A tryptophan in a short helix is the most distinctive residue of this site on a PKD domain-containing protein from Actinopolymorpha. The helix also carries charged side chains, and strands and loops lie alongside it. The binder is a nanobody, numbered sequentially along its chain rather than by an antibody scheme. All structures here are computed, as is every verdict on whether a substitution helps, harms or preserves binding; nothing is measured.

Target: MKRRTTVLCAITTMFTCVALEPAGDCAELVCIGDDSDVVTTADIGEELRRDWEVWVPKQRASLQPVNGKTLVDLPTYFDSGQPQRMPATSVRVFDTEVILTAEGEWEWTFEPGVKRNFDVPGSKYDDPNPQVAYTYETAGPRVVELTTTWWGRFRVGGFGPYDIENPATQGPQRLDLQVVESGPVLGR

Starting design: EVQLVESGGGLVQPGGSLRLSCAASGRTDDIHPMGWFRQAPGKGRELVASIGKTGILKYYPDSVEGRFTISRDNAKRMVYLQMNSLRAEDTAVYYCAAIRRGSYFGDYDYWGQGTQVTVSS

Backbone model:
Amino acid sequence: MKRRTTVLCAITTMFTCVALEPAGDCAELVCIGDDSDVVTTADIGEELRRDWEVWVPKQRASLQPVNGKTLVDLPTYFDSGQPQRMPATSVRVFDTEVILTAEGEWEWTFEPGVKRNFDVPGSKYDDPNPQVAYTYETAGPRVVELTTTWWGRFRVGGFGPYDIENPATQGPQRLDLQVVESGPVLGR
Amino acid sequence: EVQLVESGGGLVQPGGSLRLSCAASGRTDDIHPMGWFRQAPGKGRELVASIGKTGILKYYPDSVEGRFTISRDNAKRMVYLQMNSLRAEDTAVYYCAAIRRGSYFGDYDYWGQGTQVTVSS
Repeated sequence: MKRRTTVLCAITTMFTCVALEPAGDCAELVCIGDDSDVVTTADIGEELRRDWEVWVPKQRASLQPVNGKTLVDLPTYFDSGQPQRMPATSVRVFDTEVILTAEGEWEWTFEPGVKRNFDVPGSKYDDPNPQVAYTYETAGPRVVELTTTWWGRFRVGGFGPYDIENPATQGPQRLDLQVVESGPVLGR
Repeated sequence: EVQLVESGGGLVQPGGSLRLSCAASGRTDDIHPMGWFRQAPGKGRELVASIGKTGILKYYPDSVEGRFTISRDNAKRMVYLQMNSLRAEDTAVYYCAAIRRGSYFGDYDYWGQGTQVTVSS
């Protein structure tokens, strides 16, 4: 690990790492290893920025009705299969415990030219207040796409939360759907 | 295209240790995020460790935290799982897996054939 210079900031750090050269502005420090190896919260954030996306909840999108067919003028319901929030997750960065959290944002493409953004993950078909619904007005095959964006934060050593600079983007996950006409009109 | 080959499985007594290795081969210049999974008979696959591309970011579920350590050597294209303080419930087939560039997050696209770990008195 590269040697880093530390300015002692008594208010924000209970642990002192000796610096060989003057550092810039005060930074929150996490000391790891023995021979003056020092990791800042900025170093942790940079490593998370590169790789944290592997740990976010994955898409398991589905729609109701589950047979992949819906009727013209009947609402179809969509579920990302993801939670509202990534639950607090403990990971190791530079062998130091870091707590990750994240909040989701969902973009559905229901048909060509129709994209809508949601701050909710969708819901199962038995939810009395479905979160994500769309009604098709014409028959034909459709490919529905889901893109999920996770906005992450981390905490380390009692410090934080800090934003992870890049979001974790998933998808698009694609679902095939057949929109079919209603049956013949009865009484005619 | 990436091929993964696990090694290092075997029979060990409770409290013992094993080190699993995963060799990556095939035509690839990319370093992938990697994971170790296990599957006991009649159960689904369970993630037991994952590691980012640089080897610095790692994850462990509670069931193995403090006992298992994942590491990698990117020059040799190797990923390792050091398993200490083994328990009978750690008995499973262990699989190495990798995420292909451009795949869905959390979806592992390349899998090894697996190596058996048996923890028994």

In the starting model, the binder's CDR2 lies against the target's helix, from E47 to W55, and makes backbone hydrogen bonds to target R92 and F94. CDR3 reaches target V54, K58 and G171 to Q173. Each mutant is made from the best design so far and compared with it.

## Mutant 1: positions 56 and 104

I to V at position 56, with Y to R at position 104, leaves the calculated ranking about level. In CDR2, valine keeps isoleucine's contacts with target E47 and F94 but loses V93. In CDR3, arginine only grazes the stretch where tyrosine packed and hydrogen-bonded to the backbone of target P172 and Q173. Those contacts seem dispensable, although the substitutions could offset each other. Neither is kept.

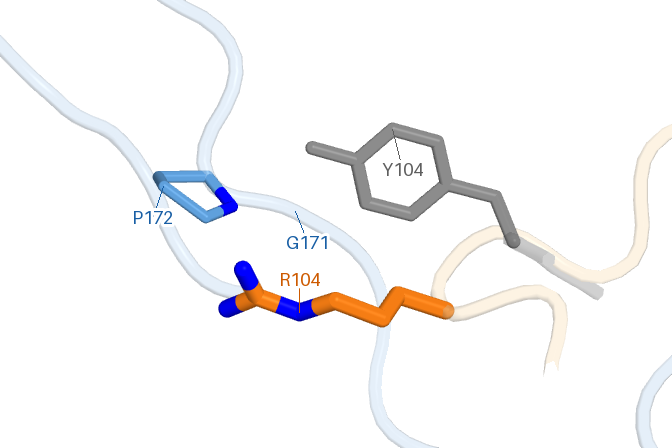
Y to R at position 104 near target G171 and P172, with the old binder laid onto the new pose; the old side chain is gray, the new one orange and the target blue. Each close-up shows one of several predicted models, with close polar atoms joined by dashes; the discussion ignores those that don't recur across predictions.

## Mutant 2: position 56

I to L at position 56 is strongly disfavored by the calculation. Isoleucine rests against target E47, V93 and F94, whereas the leucine mutant cannot be placed reliably. The two are equally large and hydrophobic, so shape is the likelier problem.

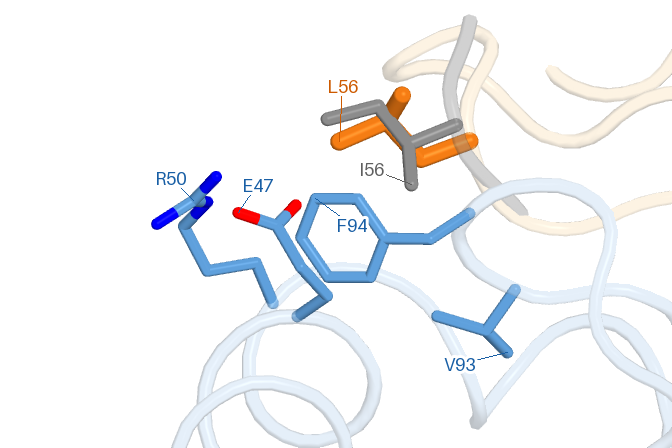
I to L at position 56, with target E47, R50, V93 and F94.

## Mutant 3: positions 52 and 54

With G to L at position 52 and T to S at position 54, the design underperforms in silico. In CDR2, the glycine skims target D51, and the threonine packs against and hydrogen-bonds to target E47. The mutant's pose is uncertain. Added bulk at 52 or the missing methyl at 54 could be responsible.

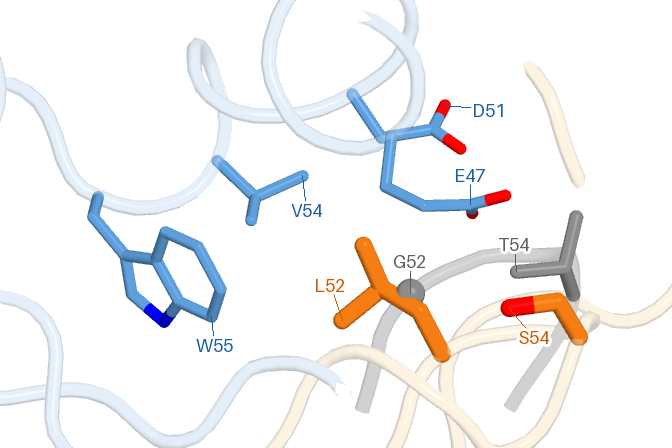
G to L at position 52 and T to S at position 54, with target E47, D51, V54 and W55.

## Mutant 4: position 57

L to S at position 57 is inferior by the score. This CDR2 leucine sits among target L48, D51, W55 and V91, a largely hydrophobic pocket. No dependable pose emerges for serine, which is probably too small and polar to fill it.

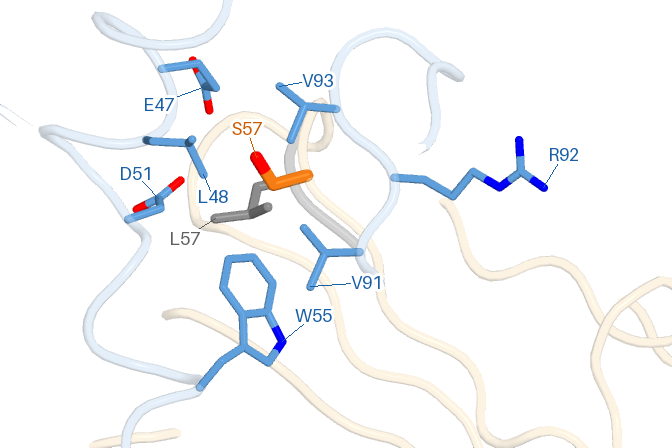
L to S at position 57, with target E47, L48, D51, W55 and V91 to V93.

## Mutant 5: position 58

K to F at position 58 underperforms badly in silico. The CDR2 lysine bonds backbone to backbone with target R92 and forms a salt bridge to target D95. The mutant has no trustworthy pose, but a rigid, uncharged ring plausibly suits these charged surroundings poorly.

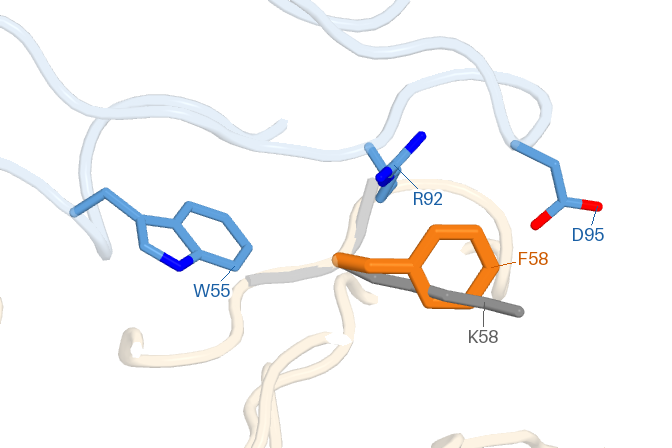
K to F at position 58, laid onto the earlier design's pose, with target W55, R92 and D95.

## Mutant 6: position 51

The calculation heavily disfavors I to F at position 51. The isoleucine makes no lasting contact with the target and the mutant's placement is unresolved, so contacts do not explain this. A larger ring may disturb the packing that supports CDR2.

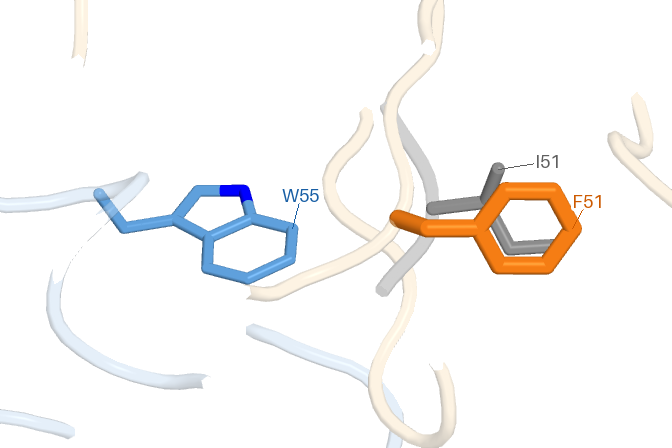
I to F at position 51, laid onto the earlier design's pose, with target W55.

## Mutant 7: position 33

P to A at position 33 performs about equally in silico. The CDR1 proline brushes target V54, and alanine packs against it. The proline ring appears unnecessary, but the closer contact brings no clear gain, and proline stays.

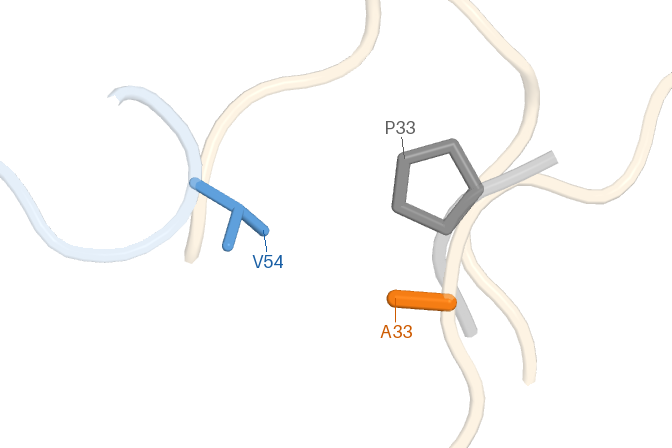
P to A at position 33, with target V54.

## Mutant 8: position 59

By the score, Y to W at position 59 is roughly a tie. Tryptophan keeps the CDR2 tyrosine's packing on target W55 and V91 but loses T89, while binder K53 gains a salt bridge to target D51. Either aromatic ring seems able to cover this hydrophobic patch. Tyrosine is retained.

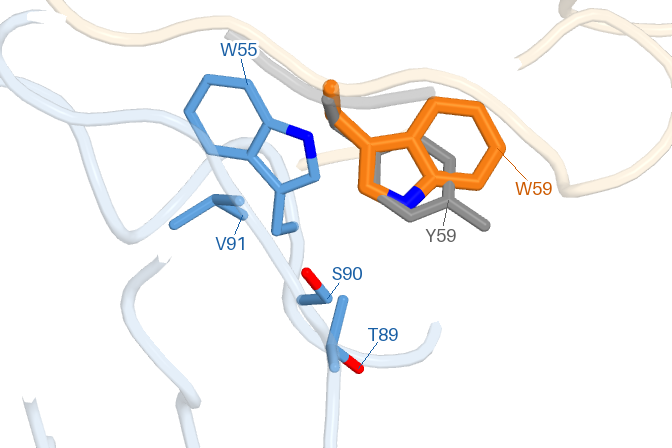
Y to W at position 59, with target W55, T89, S90 and V91.

## Mutant 9: position 104

Y to K at position 104 is neither favored nor disfavored by the calculation. Tyrosine's packing and hydrogen bonds along target G171 to Q173 give way to glancing contact with T169 and G171. Binder K58 also loses its salt bridge to target D95, as in mutant 1. Neither the ring nor that bridge looks essential. The starting design remains the best so far.

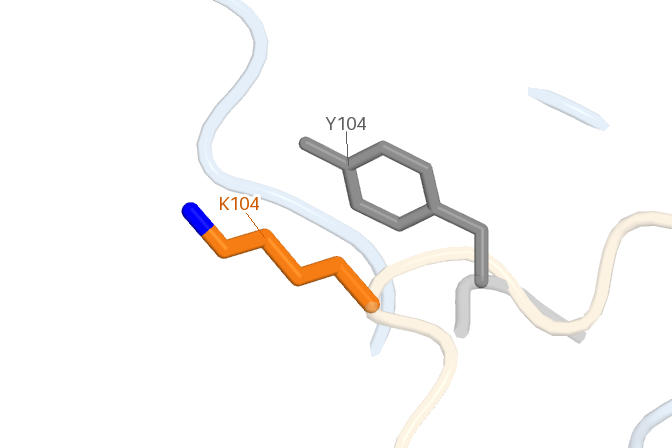
Y to K at position 104, with the old binder laid onto the new pose and no target residue near enough to draw.

## Mutant 10: position 57

L to V at position 57 is far inferior by the score, and the model finds no convincing pose. Valine is hydrophobic, but shorter than leucine and branched beside the backbone. Together with the serine result, this suggests that the pocket by target L48, W55 and V91 needs leucine's reach and shape.

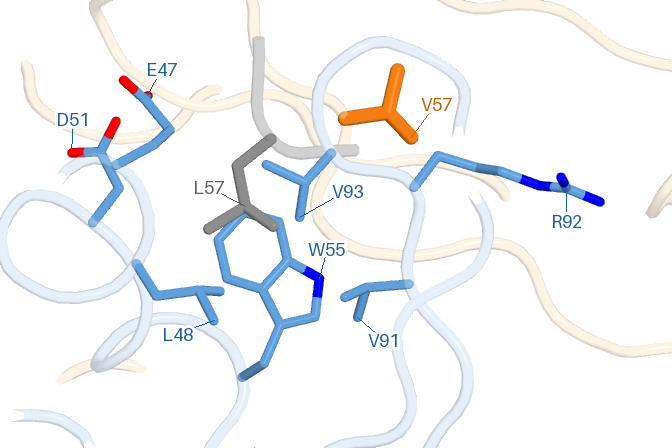
L to V at position 57, laid onto the earlier design's pose, with target E47, L48, D51, W55 and V91 to V93.

## Mutant 11: positions 59 and 106

Y to D at position 59, combined with G to E at position 106, is sharply disfavored by the calculation. The tyrosine covers target W55, T89 and V91, and the CDR3 glycine just reaches target V54. The mutant's pose is unreliable. Both substitutions would bring negative charge to hydrophobic surface, and either could cause the drop.

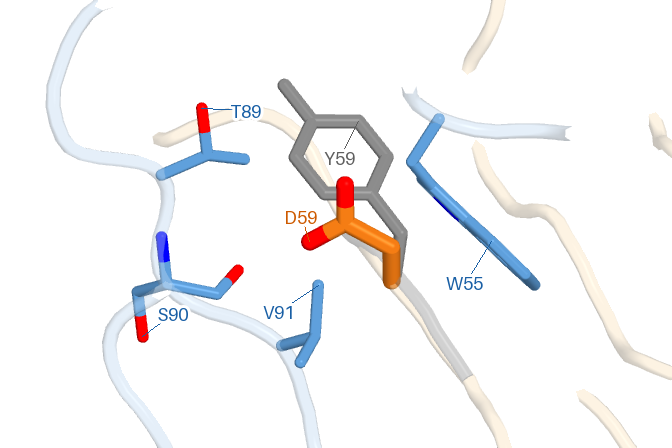
Y to D at position 59, laid onto the earlier design's pose, with target W55, T89, S90 and V91.

## Mutant 12: position 104

Y to G at position 104 outperforms the starting design in silico. Tyrosine's contacts with target G171 to Q173 disappear, and glycine makes no persistent ones, so contacts do not account for the gain. Since arginine and lysine gave no benefit, glycine's small size or backbone freedom may help CDR3 settle. This becomes the best design so far.

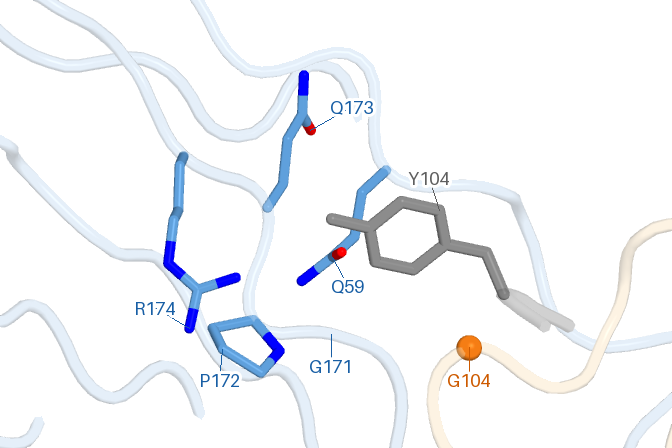
Y to G at position 104, with target Q59 and G171 to R174.

## Mutant 13: position 56

The calculation favors I to N at position 56, and it is carried forward. In the best design so far, isoleucine only packs against target E47, V93 and F94. Asparagine gives up V93 but adds a hydrogen bond to E47 and restores the backbone bond with F94. Binder S50 also gains a hydrogen bond to target W55. Asparagine branches at the same point as leucine, so its advantage probably lies in a compact amide that can pair with the glutamate.

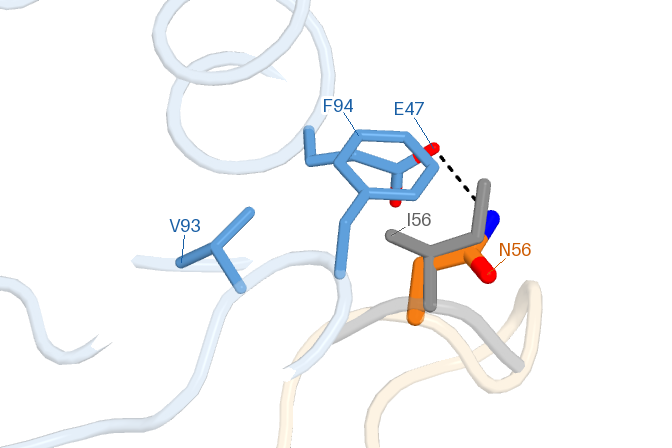
I to N at position 56, with target E47, V93 and F94.

## Mutant 14: positions 33 and 99

P to T at position 33, together with I to F at position 99, is superior by the score. Both old residues pack on target V54. Threonine keeps that contact and hydrogen-bonds to target D51, which proline cannot do, while the CDR3 phenylalanine spreads across target E53 and V54.

Elsewhere, binder L47 meets target W55 and binder K53 shifts its packing from target D51 to R50. Binder S50 loses its bond to W55, binder L57 leaves D51, and binder R101 comes near the like-charged target R49. The credit cannot be divided between the substitutions, and both are kept.

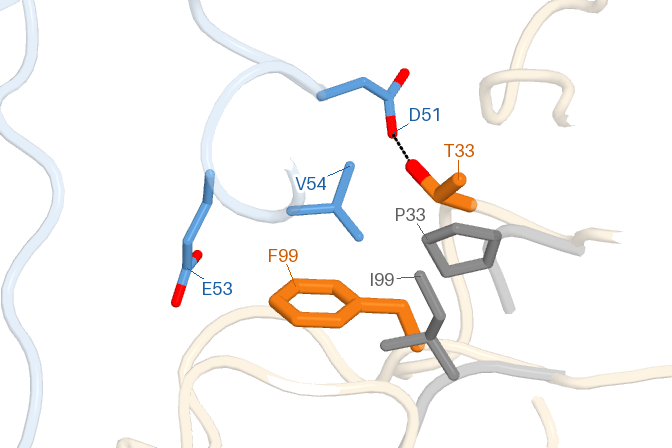
P to T at position 33 and I to F at position 99, with target D51, E53 and V54.

## Mutant 15: position 52

G to I at position 52 underperforms by a wide margin in silico. Isoleucine presses on target D51, which glycine only skimmed. Binder H32 and L57 gain contacts, but binder T33 loses its hydrogen bond to D51, and binder L47 and K53 come off target W55 and R50. Bulk here seems to displace neighboring residues, which would also fit mutant 3.

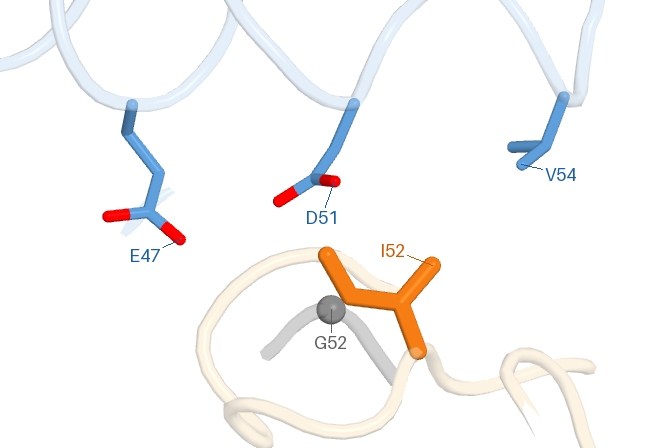
G to I at position 52, with target E47, D51 and V54.

## Mutant 16: position 50

S to L at position 50 is disfavored by the calculation. At the start of CDR2, leucine packs on target W55, which serine hardly reaches. However, binder K53 leaves target R50, and binder G104 loses a backbone bond to target G171 that is present in the best design so far. The larger side chain may shift the binder, costing more than the extra packing returns.

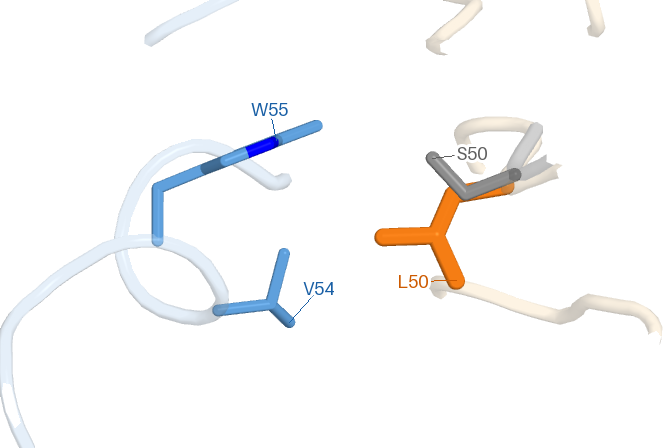
S to L at position 50, with target V54 and W55.

## Mutant 17: positions 54 and 57

T to S at position 54, paired with L to I at position 57, is markedly inferior by the score. Serine keeps the hydrogen bond to target E47 but loses threonine's packing on E47 and R50. Isoleucine touches target E47, L48, D51, W55, V91 and V93, where leucine now packs only on L48. New salt bridges form, but binder T33, L47 and K53 lose the same contacts as in mutant 15. Branching beside the backbone may fit poorly at 57, as with valine, though the serine could share the blame.

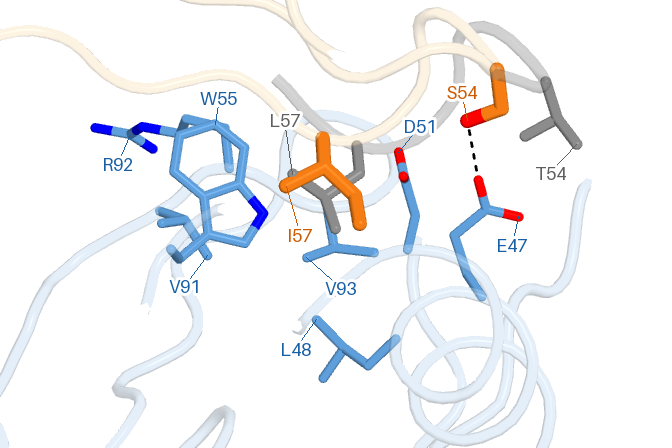
L to I at position 57 and T to S at position 54, with target E47, L48, D51, W55 and V91 to V93.

## Mutant 18: positions 58 and 105

K to R at position 58, with F to Y at position 105, is about even in silico. Arginine preserves both the positive charge and the backbone bond to target R92. In CDR3, phenylalanine lightly touches the target's K58, whereas tyrosine packs on target Q173. These conservative substitutions appear tolerated together, and neither is kept.

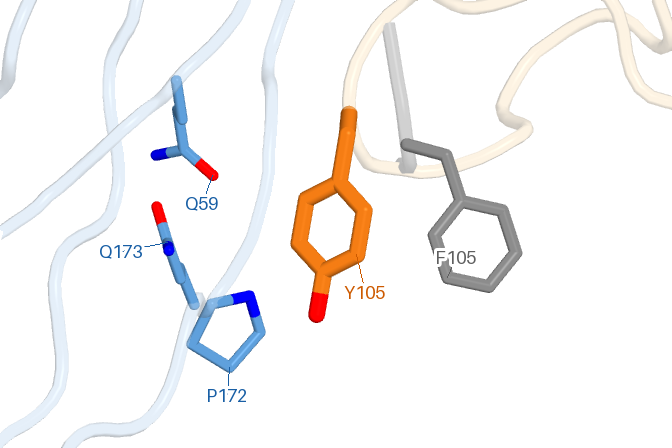
F to Y at position 105, with target Q59, P172 and Q173.

## What the target wants

The best design overall is mutant 14, which carries T33, N56, F99 and G104. It is far superior to the start by the score, and its predicted interface is confident.

Final design: EVQLVESGGGLVQPGGSLRLSCAASGRTDDIHTMGWFRQAPGKGRELVASIGKTGNLKYYPDSVEGRFTISRDNAKRMVYLQMNSLRAEDTAVYYCAAFRRGSGFGDYDYWGQGTQVTVSS

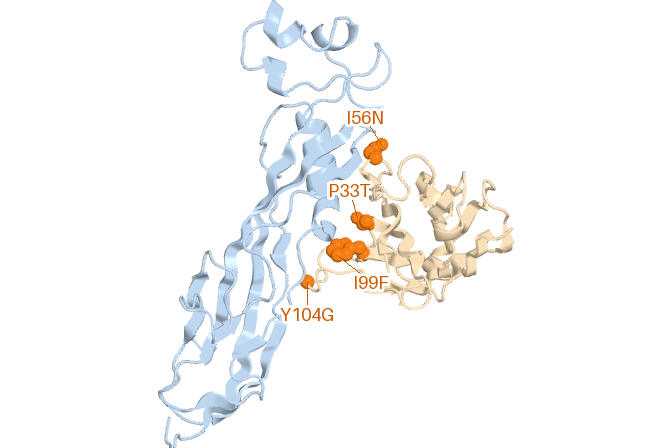
The whole final complex, with the target pale blue, the binder pale orange and the side chains that differ from the start as orange spheres.

The predictions favor a closely fitted CDR2. Binder N56 and T54 hydrogen-bond to target E47, while the backbones of binder N56 and K58 pair with target F94 and R92. Position 57 does best with leucine against target L48, and position 59 with an aromatic ring over target W55 and V91. Position 58 appears to suit a long, basic side chain.

Farther along the helix, the calculation favors a small hydrogen-bond donor at 33 for target D51 together with an aromatic ring at 99 over target E53 and V54. Glycine is the preferred residue among those tried at 104. Salt bridges from binder E65 to target R92 and from binder D107 to target K58 complete the modelled interface, though neither position was varied.

The predictions argue against added bulk at binder positions 50 to 52, leucine at 56, serine or valine at 57, and phenylalanine at 58. Serine at 54, isoleucine at 57 and acidic residues at 59 and 106 are also suspect, but were tested only in pairs. At this site, additional contacts alone are a poor guide to predicted binding.